# DUF3293 minibinder: working through the interface swap by swap

The target is a DUF3293 domain-containing protein from Alteromonadaceae, possibly one domain of a longer chain. The binder is a 94-residue minibinder.

Target sequence: MIDESLINAYRLAKYIVTYKDEECRLQVGSTSEFVDRMLHQQNIKTAYFITPENPFSCTVSEQENSLRHRRLRKEIDKLQYFYLAGYGTDEAEKWPKESSYLIFTDDESAMHNLAARFGQNALLKIAYKTPTQLLLLEPMHYIVSAK

Starting binder sequence: PPQPKYNLSPEKLAIFKEKYEKIKKFFDDNPDLTPEQLADLVIEMADAISKVLGVGGKFKNERAKLVENFKDDKEGLEEILLNLLILGKSIINQ

Predicted structure:
């Protein structure tokens, strides 16, 4: 179980999605007109914000994170999901940016499994006209429930 | 992102470090592990982490399910083990 200070950091973090020349901020507890428009255009109800970087919030090398990005993109491409690039950081932008993906799919179970496979403590869920949700993962329990 | 912080019993940490190093050495020394062997390392590493962090779990009871779920996905088991080894290293280096 991750501690409360880490959970609060996730809630307060700055999540950015890039589309063409624009940046759109996702904020836990707020709706996003940008994502709502994209969901409508894609005829899909949900999107998920996931990073492959730094499993369990443990910093790893840039080389390891680069390999993790390649693995995640391979999985997304295999499933043919539409996605946008983004990143997460703190409000003051003192954290190194964690490159991330906003993935458009209605398969929440697949997104939980994907985030857990990359050792992530959490992911975001953005449902049409609904506040962005922080979904907490229980990675140790996921190991026995994987697939 | 903020780094995790642990409230560790020194006694439990010493036991964990010994188990971590044994598992890591075995994995590093054996590039051709079977899915069954990888599942054993995953379970052993998960059990060691849960004990040092004080989180409950009976991972040894789930070996057969883990093997069945990943019998055709050896790479997936390797990825899971590598994530657990990263977590284990973070615990030791606190």
């Amino acid at each position: 179980m991750i501690d409360e200070s880490l959970i609060n950091a996730y809630r307060l973090a700055k999540y950015i999605v890039t589309y063409k020349d624009e940046e759109c901020r996702l904020q836990v507890g707020s709706t996003s007109e940008f994502v709502d428009r994209m969901l409508h255009q894609q005829n899909i109800k949900t999107a998920y914000f996931i990073t492959p970087e730094n499993p369990f919030s443990c910093t790893v090398s840039e080389q390891e994170n680069s390999l993790r990005h390649r693995r995640l993109r391979k999985e997304i491409d295999k499933l043919q999901y539409f996605y946008l690039a983004g990143y997460g950081t703190d409000e003051a932008e003192k954290w190194p940016k964690e490159s991330s993906y906003l993935i458009f799919t209605d398969d929440e179970s697949a997104m939980h499994n994907l985030a857990a496979r990359f050792g992530q403590n959490a992911l975001l869920k953005i449902a049409y006209k609904t506040p962005t949700q922080l979904l907490l993962l229980e990675p140790m329990h996921y190991i026995v429930s994987a697939k | 992102p903020p780094q995790p912080k642990y409230n560790l019993s020194p006694e439990k940490l010493a036991i964990f470090k010994e188990k971590y190093e044994k598992i890591k050495k075995f994995f590093d020394d054996n590039p051709d592990l079977t899915p069954e062997q990888l599942a054993d390392l995953v379970i052993e590493m998960a059990d060691a982490i849960s004990k040092v962090l004080g989180v409950g779990g009976k991972f040894k009871n789930e070996r057969a399910k883990l093997v069945e779920n990943f019998k055709d996905d050896k790479e997936g088991l390797e990825e899971i083990l590598l994530n657990l080894l990263i977590l284990g290293k973070s615990i030791i280096n606190q």

How each sequence change affects binding is inferred from how a structure prediction model rates the interface, so structures and outcomes alike are computed, not measured.

The target site combines several surfaces. One helix offers L6, A9 and Y10, with W95 on a nearby loop. The loop from N54 to V60 mixes polar residues with P55, F56 and C58. Another helix carries the positive charges of R68 and R71, joined by R117 from elsewhere in the chain. A last helix presents M140, I143 and V144.

In the starting model, the binder's N-terminal loop (P1, P2, Q3) lies against W95, the L6/A9 helix and S57. Its helix 3 meets M140 and V144 through F59 and E62. Its helix 4 faces the 54-60 loop through N83, I86, L87 and S90, while E79 and the nearby loop residue D73 form salt bridges with the arginines.

Each trial below is compared with the running best, and only a swap predicted to be better is carried forward.

## Trial 1: Q3->K with E78->D

The pair Q3->K and E78->D probably makes no difference to predicted binding. In the starting design, the binder's Q3 side chain hydrogen-bonds to the backbone of target S57. K3 gives that up and merely sits near S57. On helix 4, residue 78 has no steady target contact as either E or D, and E to D keeps the negative charge. The lost hydrogen bond may therefore be worth little here. The start remains the running best.

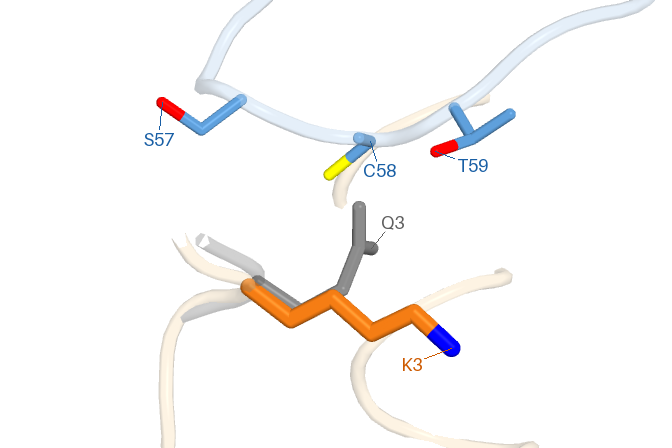
Close-up of Q3->K, with the old side chain gray, the new one orange and target residues S57, C58 and T59 blue. The close-ups each come from a single predicted structure, whose polar contacts are dashed; some don't hold up in repeat predictions, and the text doesn't count them.

## Trial 2: E62->I

The interaction made by the E62->I variant is predicted to keep the strength of the running best. Residue 62 is on the binder's helix 3, where E62 lies against target V144. I62 touches the same valine, and nearby I80 picks up I143. A nonpolar side chain should suit V144 better than a charged one, yet the model sees no net gain, and the contacts don't say why. The running best is unchanged.

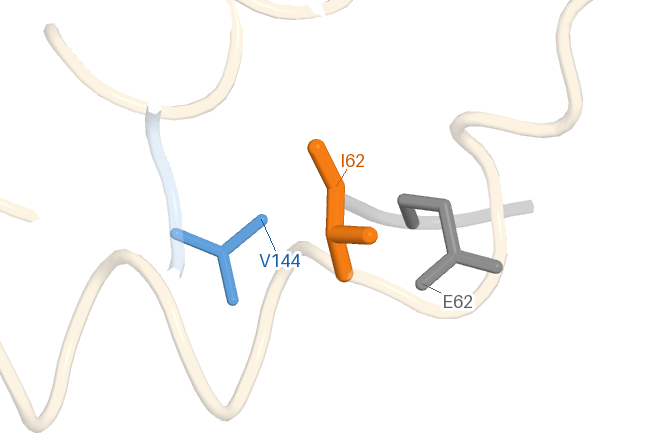
Close-up of E62->I beside target residue V144.

## Trial 3: P1->H with S90->N

P1->H with S90->N — predicted call: better. P1, at the tip of the N-terminal loop, only rests against target W95. H1 reaches the 54-60 loop instead, hydrogen-bonding to N54, T59 and the backbone of S57 while touching N54, S57, C58 and T59. On helix 4, residue 90 contacts C58 both before and after. Q3 loses its hydrogen bond to S57, while I80 gains I143 and L84 gains F56.

Histidine can hydrogen-bond through its side chain and proline cannot, which plausibly suits this polar stretch. The swaps came together, though, so the gain can't be assigned to H1 alone. Both are carried forward.

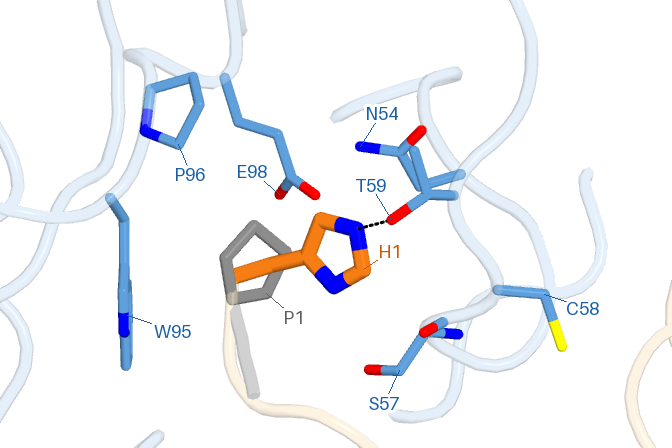
Close-up of P1->H with target residues N54, S57, C58, T59, W95, P96 and E98.

## Trial 4: P2->D

On the matter of P2->D, predicted binding suffers. In the running best, P2 nestles among target L6, A9, Y10 and W95. D2 holds none of them steadily. Its neighbor H1 also loses its contacts with N54 and its hydrogen bond to the S57 backbone. The likely reason is that a charged side chain poorly suits a largely nonpolar pocket. P2 stays.

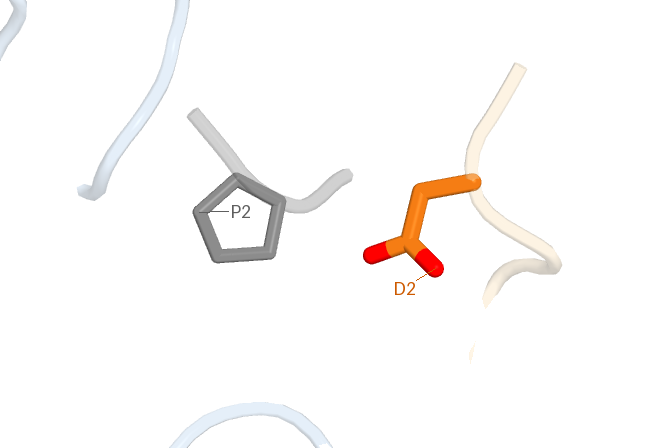
Close-up of P2->D, with the old binder laid onto the new pose and no target residue close enough to be drawn.

## Trial 5: N83->Q

Engagement of the target by the N83->Q variant is predicted to wane, and by a large margin. N83, on helix 4, hydrogen-bonds to target R68 and to the backbone of R117, and touches P55. Q83 keeps both hydrogen bonds but trades P55 for F56 and F118. Elsewhere, H1 no longer touches T59, D73 loses its salt bridge with R117, and E79 no longer lies against R71.

Glutamine has the same amide as asparagine on a longer side chain, so the extra length may be what disturbs the surroundings. N83 stays.

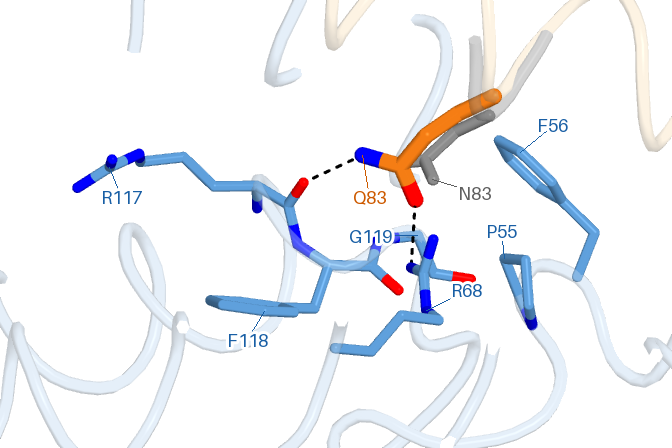
Close-up of N83->Q with target residues P55, F56, R68, R117, F118 and G119.

## Trial 6: L87->A

For this binder, L87->A is predicted to hinder binding, and badly. L87 sits on helix 4 against target F56. A87 still touches F56, but with a much smaller side chain, which probably leaves less nonpolar surface buried there. H1 also loses C58 and T59, though it gains a hydrogen bond to E98, and N83 now reaches F56. L87 stays.

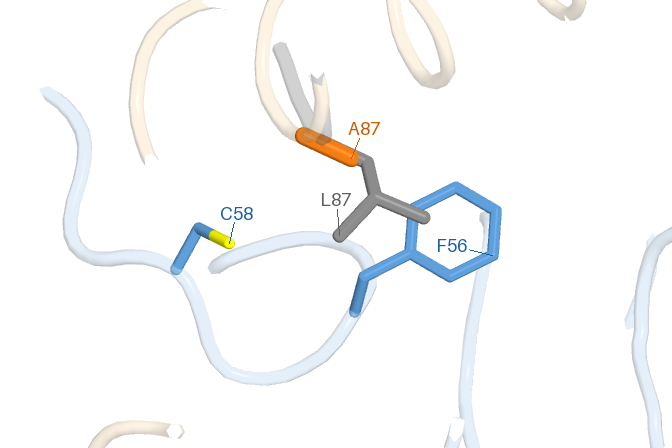
Close-up of L87->A with target residues F56 and C58.

## Trial 7: I80->L

I80->L probably makes no difference to predicted binding. I80, on helix 4, contacts target I143, whereas L80 leans on Y142. Other binder residues rearrange: L66 takes up I143, F70 reaches K147, and D73 forms a salt bridge with K147. Isoleucine and leucine are equally nonpolar and similar in size, which may be why the exchange is tolerated. I80 stays.

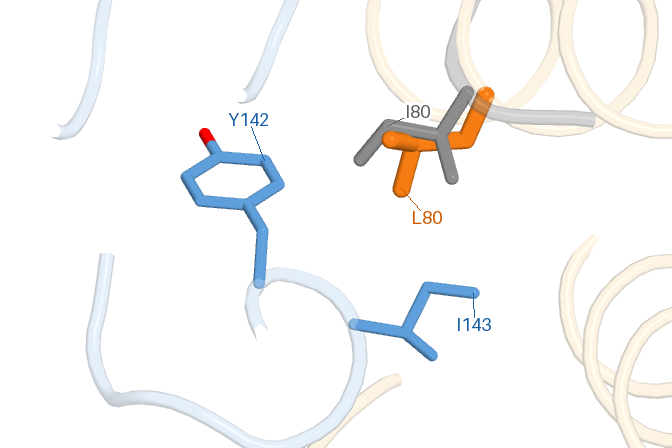
Close-up of I80->L with target residues Y142 and I143.

## Trial 8: L87->I

The interaction made by the L87->I variant is predicted to lose a great deal of strength against the running best. L87 rests on target F56. With I87, the model can't place the complex reliably, so there are no new contacts worth interpreting. Isoleucine matches leucine in size and polarity but branches closer to the backbone, so shape may matter at this position as well as bulk. L87 stays.

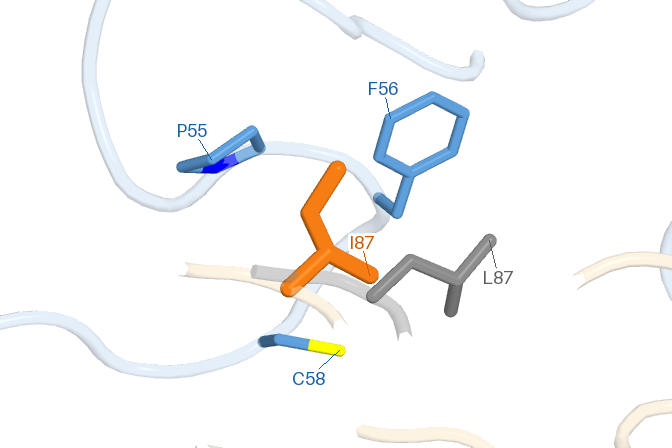
Close-up of L87->I with target residues P55, F56 and C58.

## Trial 9: I86->L

I86->L — predicted call: worse, by a wide margin. I86, on helix 4, touches target P55 and V60, and L86 touches the same two residues. The visible change is at H1, which loses C58 and its hydrogen bonds to T59 and the S57 backbone while gaining one to E98. L53 also meets M1. The contacts at position 86 itself don't explain so large a drop. I86 stays.

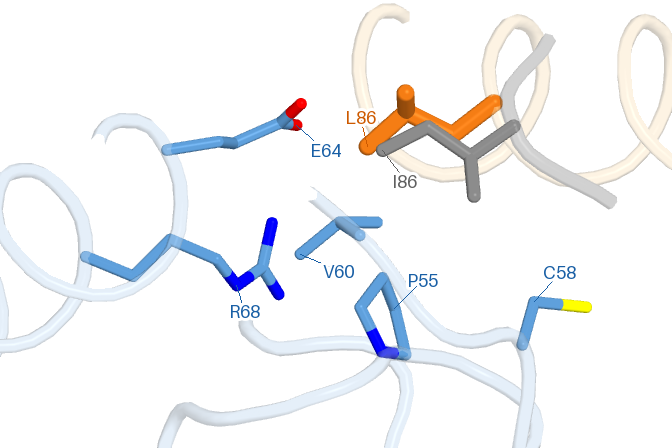
Close-up of I86->L with target residues P55, C58, V60, E64 and R68.

## Trial 10: L87->W

On the matter of L87->W, predicted binding improves. L87 touches target F56 alone, while W87 covers both F56 and C58. F70 gains I143 and N83 gains F56, at the cost of I49's contact with M140. Tryptophan's large aromatic surface plausibly suits this nonpolar spot. W87 is carried forward.

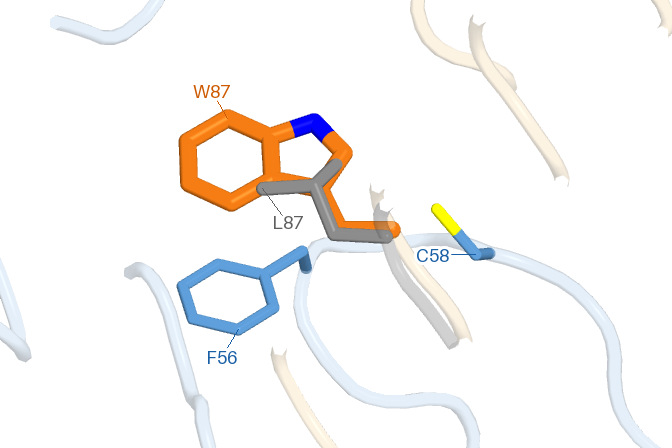
Close-up of L87->W with target residues F56 and C58.

## Trial 11: F59->Q

Engagement of the target by the F59->Q variant is predicted to wane. F59, on helix 3, lies against target M140, H141 and V144, and Q59 makes no steady contact at all. F70 slides from I143 to A146 and K147, D73 forms a salt bridge with K147, H1 loses C58, and N83 loses F56. A polar amide is probably a poor replacement for an aromatic ring beside M140 and V144. F59 stays.

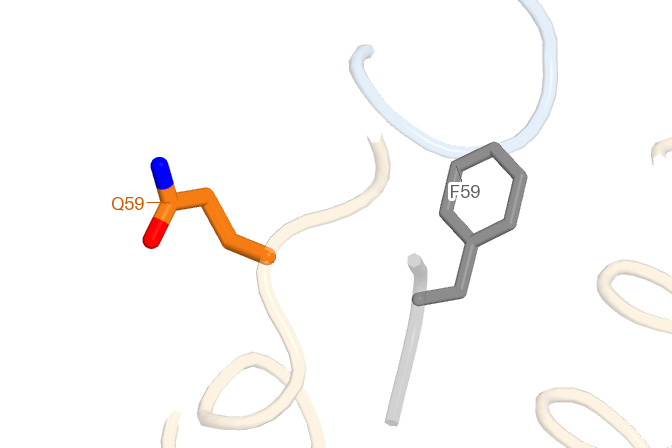
Close-up of F59->Q, with the old binder laid onto the new pose and no target residue close enough to be drawn.

## Trial 12: P2->Y with I86->Y

For this binder, P2->Y with I86->Y is predicted to hinder binding severely. Y2 gains a hydrogen bond to target D3 and a contact with S5, and keeps L6 and W95, but gives up A9 and Y10. Y86 keeps V60, loses P55 and meets E64. H1 again loses C58 and its hydrogen bond to T59.

Tyrosine is bulkier and more polar than either residue it replaces, which may upset one site or both. The pair can't be separated. P2 and I86 stay.

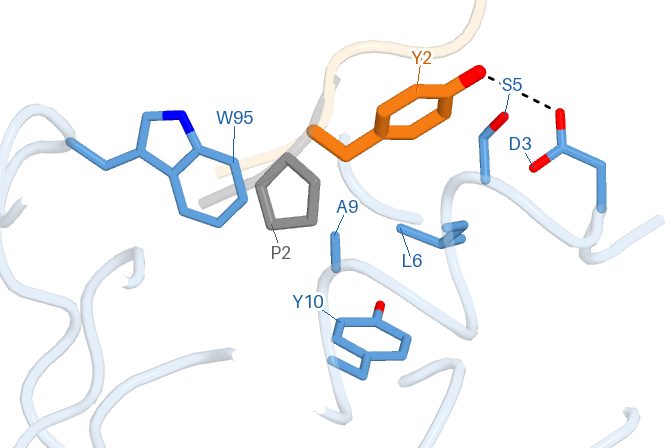
Close-up of P2->Y with target residues D3, S5, L6, A9, Y10 and W95.

## Trial 13: V42->F

V42->F is predicted to improve binding. V42, on helix 2, only comes near target M140, whereas F42 rests against I143 and V144. I49 and W87 both gain M140, and the backbone of G56 hydrogen-bonds to H141. Phenylalanine's larger nonpolar surface likely fills space that valine leaves open. F42 is carried forward.

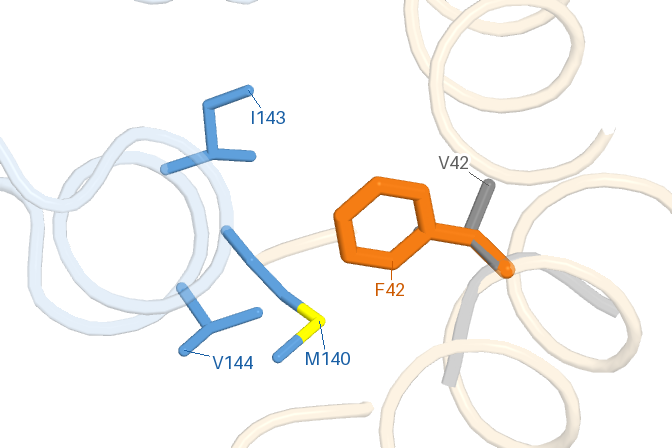
Close-up of V42->F with target residues M140, I143 and V144.

## Trial 14: H1->L with G57->L

The interaction made by the variant with H1->L and G57->L is predicted to lose strength against the running best. H1 hydrogen-bonds to target N54, T59 and the S57 backbone. L1 drops all of that and touches Y10, W95 and E98. In a binder loop, residue 57 shifts from near H141 to near E138, with no firm contact either way. P2 loses Y10, F42 loses I143 and I49 loses M140.

Leucine's side chain can't hydrogen-bond, which may account for some of the loss, but G57->L could contribute too. H1 and G57 stay.

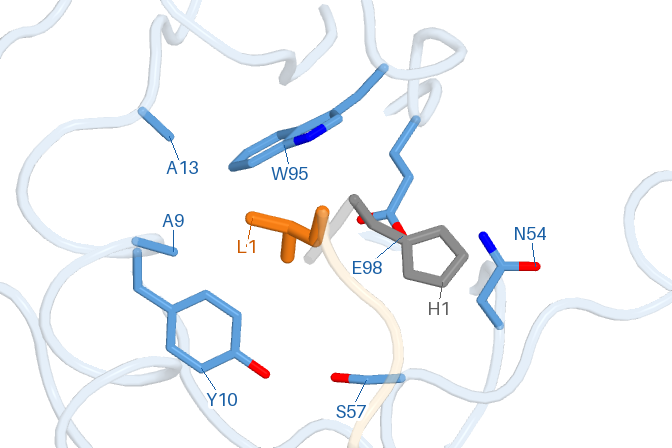
Close-up of H1->L with target residues A9, Y10, A13, N54, S57, W95 and E98.

## Trial 15: W87->L

W87->L — predicted call: no difference. W87 now touches target M1, F56, C58 and M140, while L87 keeps only F56, and N83 loses F56 as well. The contact loss looks costly, yet the model doesn't register it. Unlike in trial 10, F42 is now present, and it may make the tryptophan less important. W87 stays.

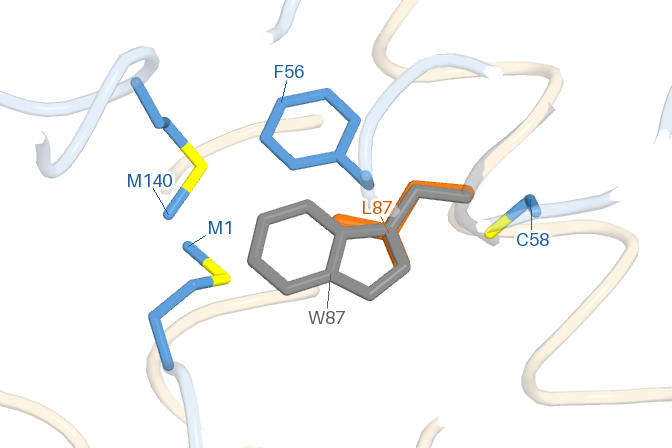
Close-up of W87->L with target residues M1, F56, C58 and M140.

## Trial 16: N69->I

On the matter of N69->I, predicted binding is unaffected. N69, on helix 3, sits at the edge of the interface near target A146. I69 hovers near A146 and I143 without settling on either. K65 gains a hydrogen bond to the V144 backbone, while F42 loses I143 and V144. The contacts don't explain why those changes leave the outcome level. N69 stays.

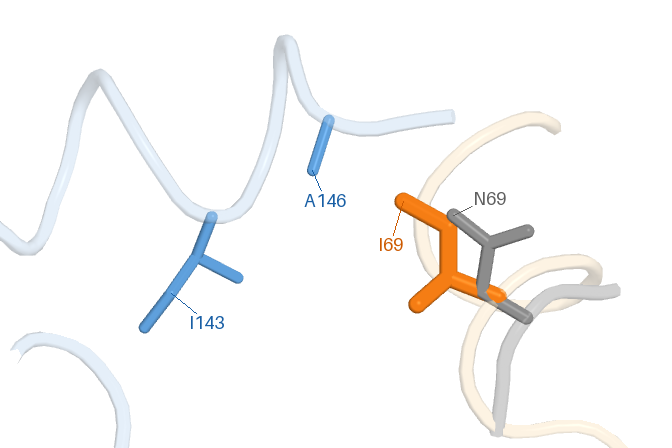
Close-up of N69->I with target residues I143 and A146.

## The final design

The overall best is the running best from trial 13, carrying P1->H, S90->N, L87->W and V42->F. It is predicted to bind far better than the start, with a confidently modelled interface.

Final binder sequence: HPQPKYNLSPEKLAIFKEKYEKIKKFFDDNPDLTPEQLADLFIEMADAISKVLGVGGKFKNERAKLVENFKDDKEGLEEILLNLLIWGKNIINQ

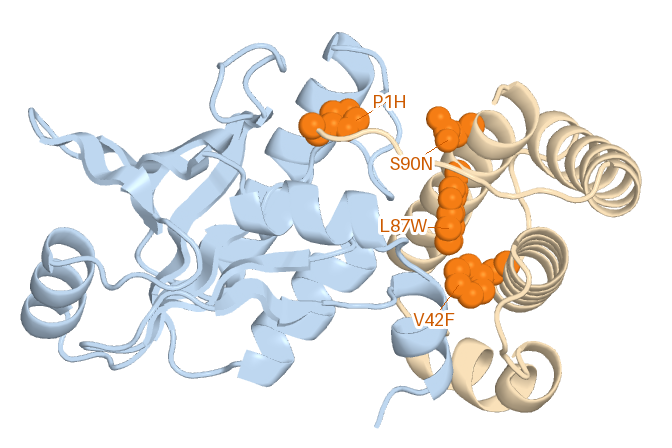
The whole final complex, with the target pale blue, the binder pale orange and the side chains that differ from the start shown as orange spheres.

## What this target wants from a binder

At the target's 54-60 loop, the predictions favor a hydrogen-bonding side chain at binder position 1. Histidine arrived in a winning pair and leucine in a losing one, so its own share is unproven. Next door, position 2 favors a compact, nonpolar proline against L6, A9, Y10 and W95. Aspartate alone is predicted to be worse there, and tyrosine failed only in company with I86->Y.

Helix 4 is the least forgiving part. Keep N83, since even glutamine, with the same hydrogen bonds, is predicted to be far worse. Keep I86, since leucine is heavily penalized. At position 87, use leucine or tryptophan against F56 and avoid alanine and isoleucine. Tryptophan's predicted advantage appeared before F42 was in place and not after.

Against M140, I143 and V144, the predictions favor aromatic, nonpolar side chains: F59 rather than glutamine, and F42 rather than valine. D73 and E79 pair sensibly with the target's arginines, but neither was varied, so their value is only inferred.

Positions 62, 69 and 80 tolerate the single swaps tried, and position 3 tolerates lysine alongside E78->D. These are better places for changes made for other reasons than for seeking tighter predicted binding.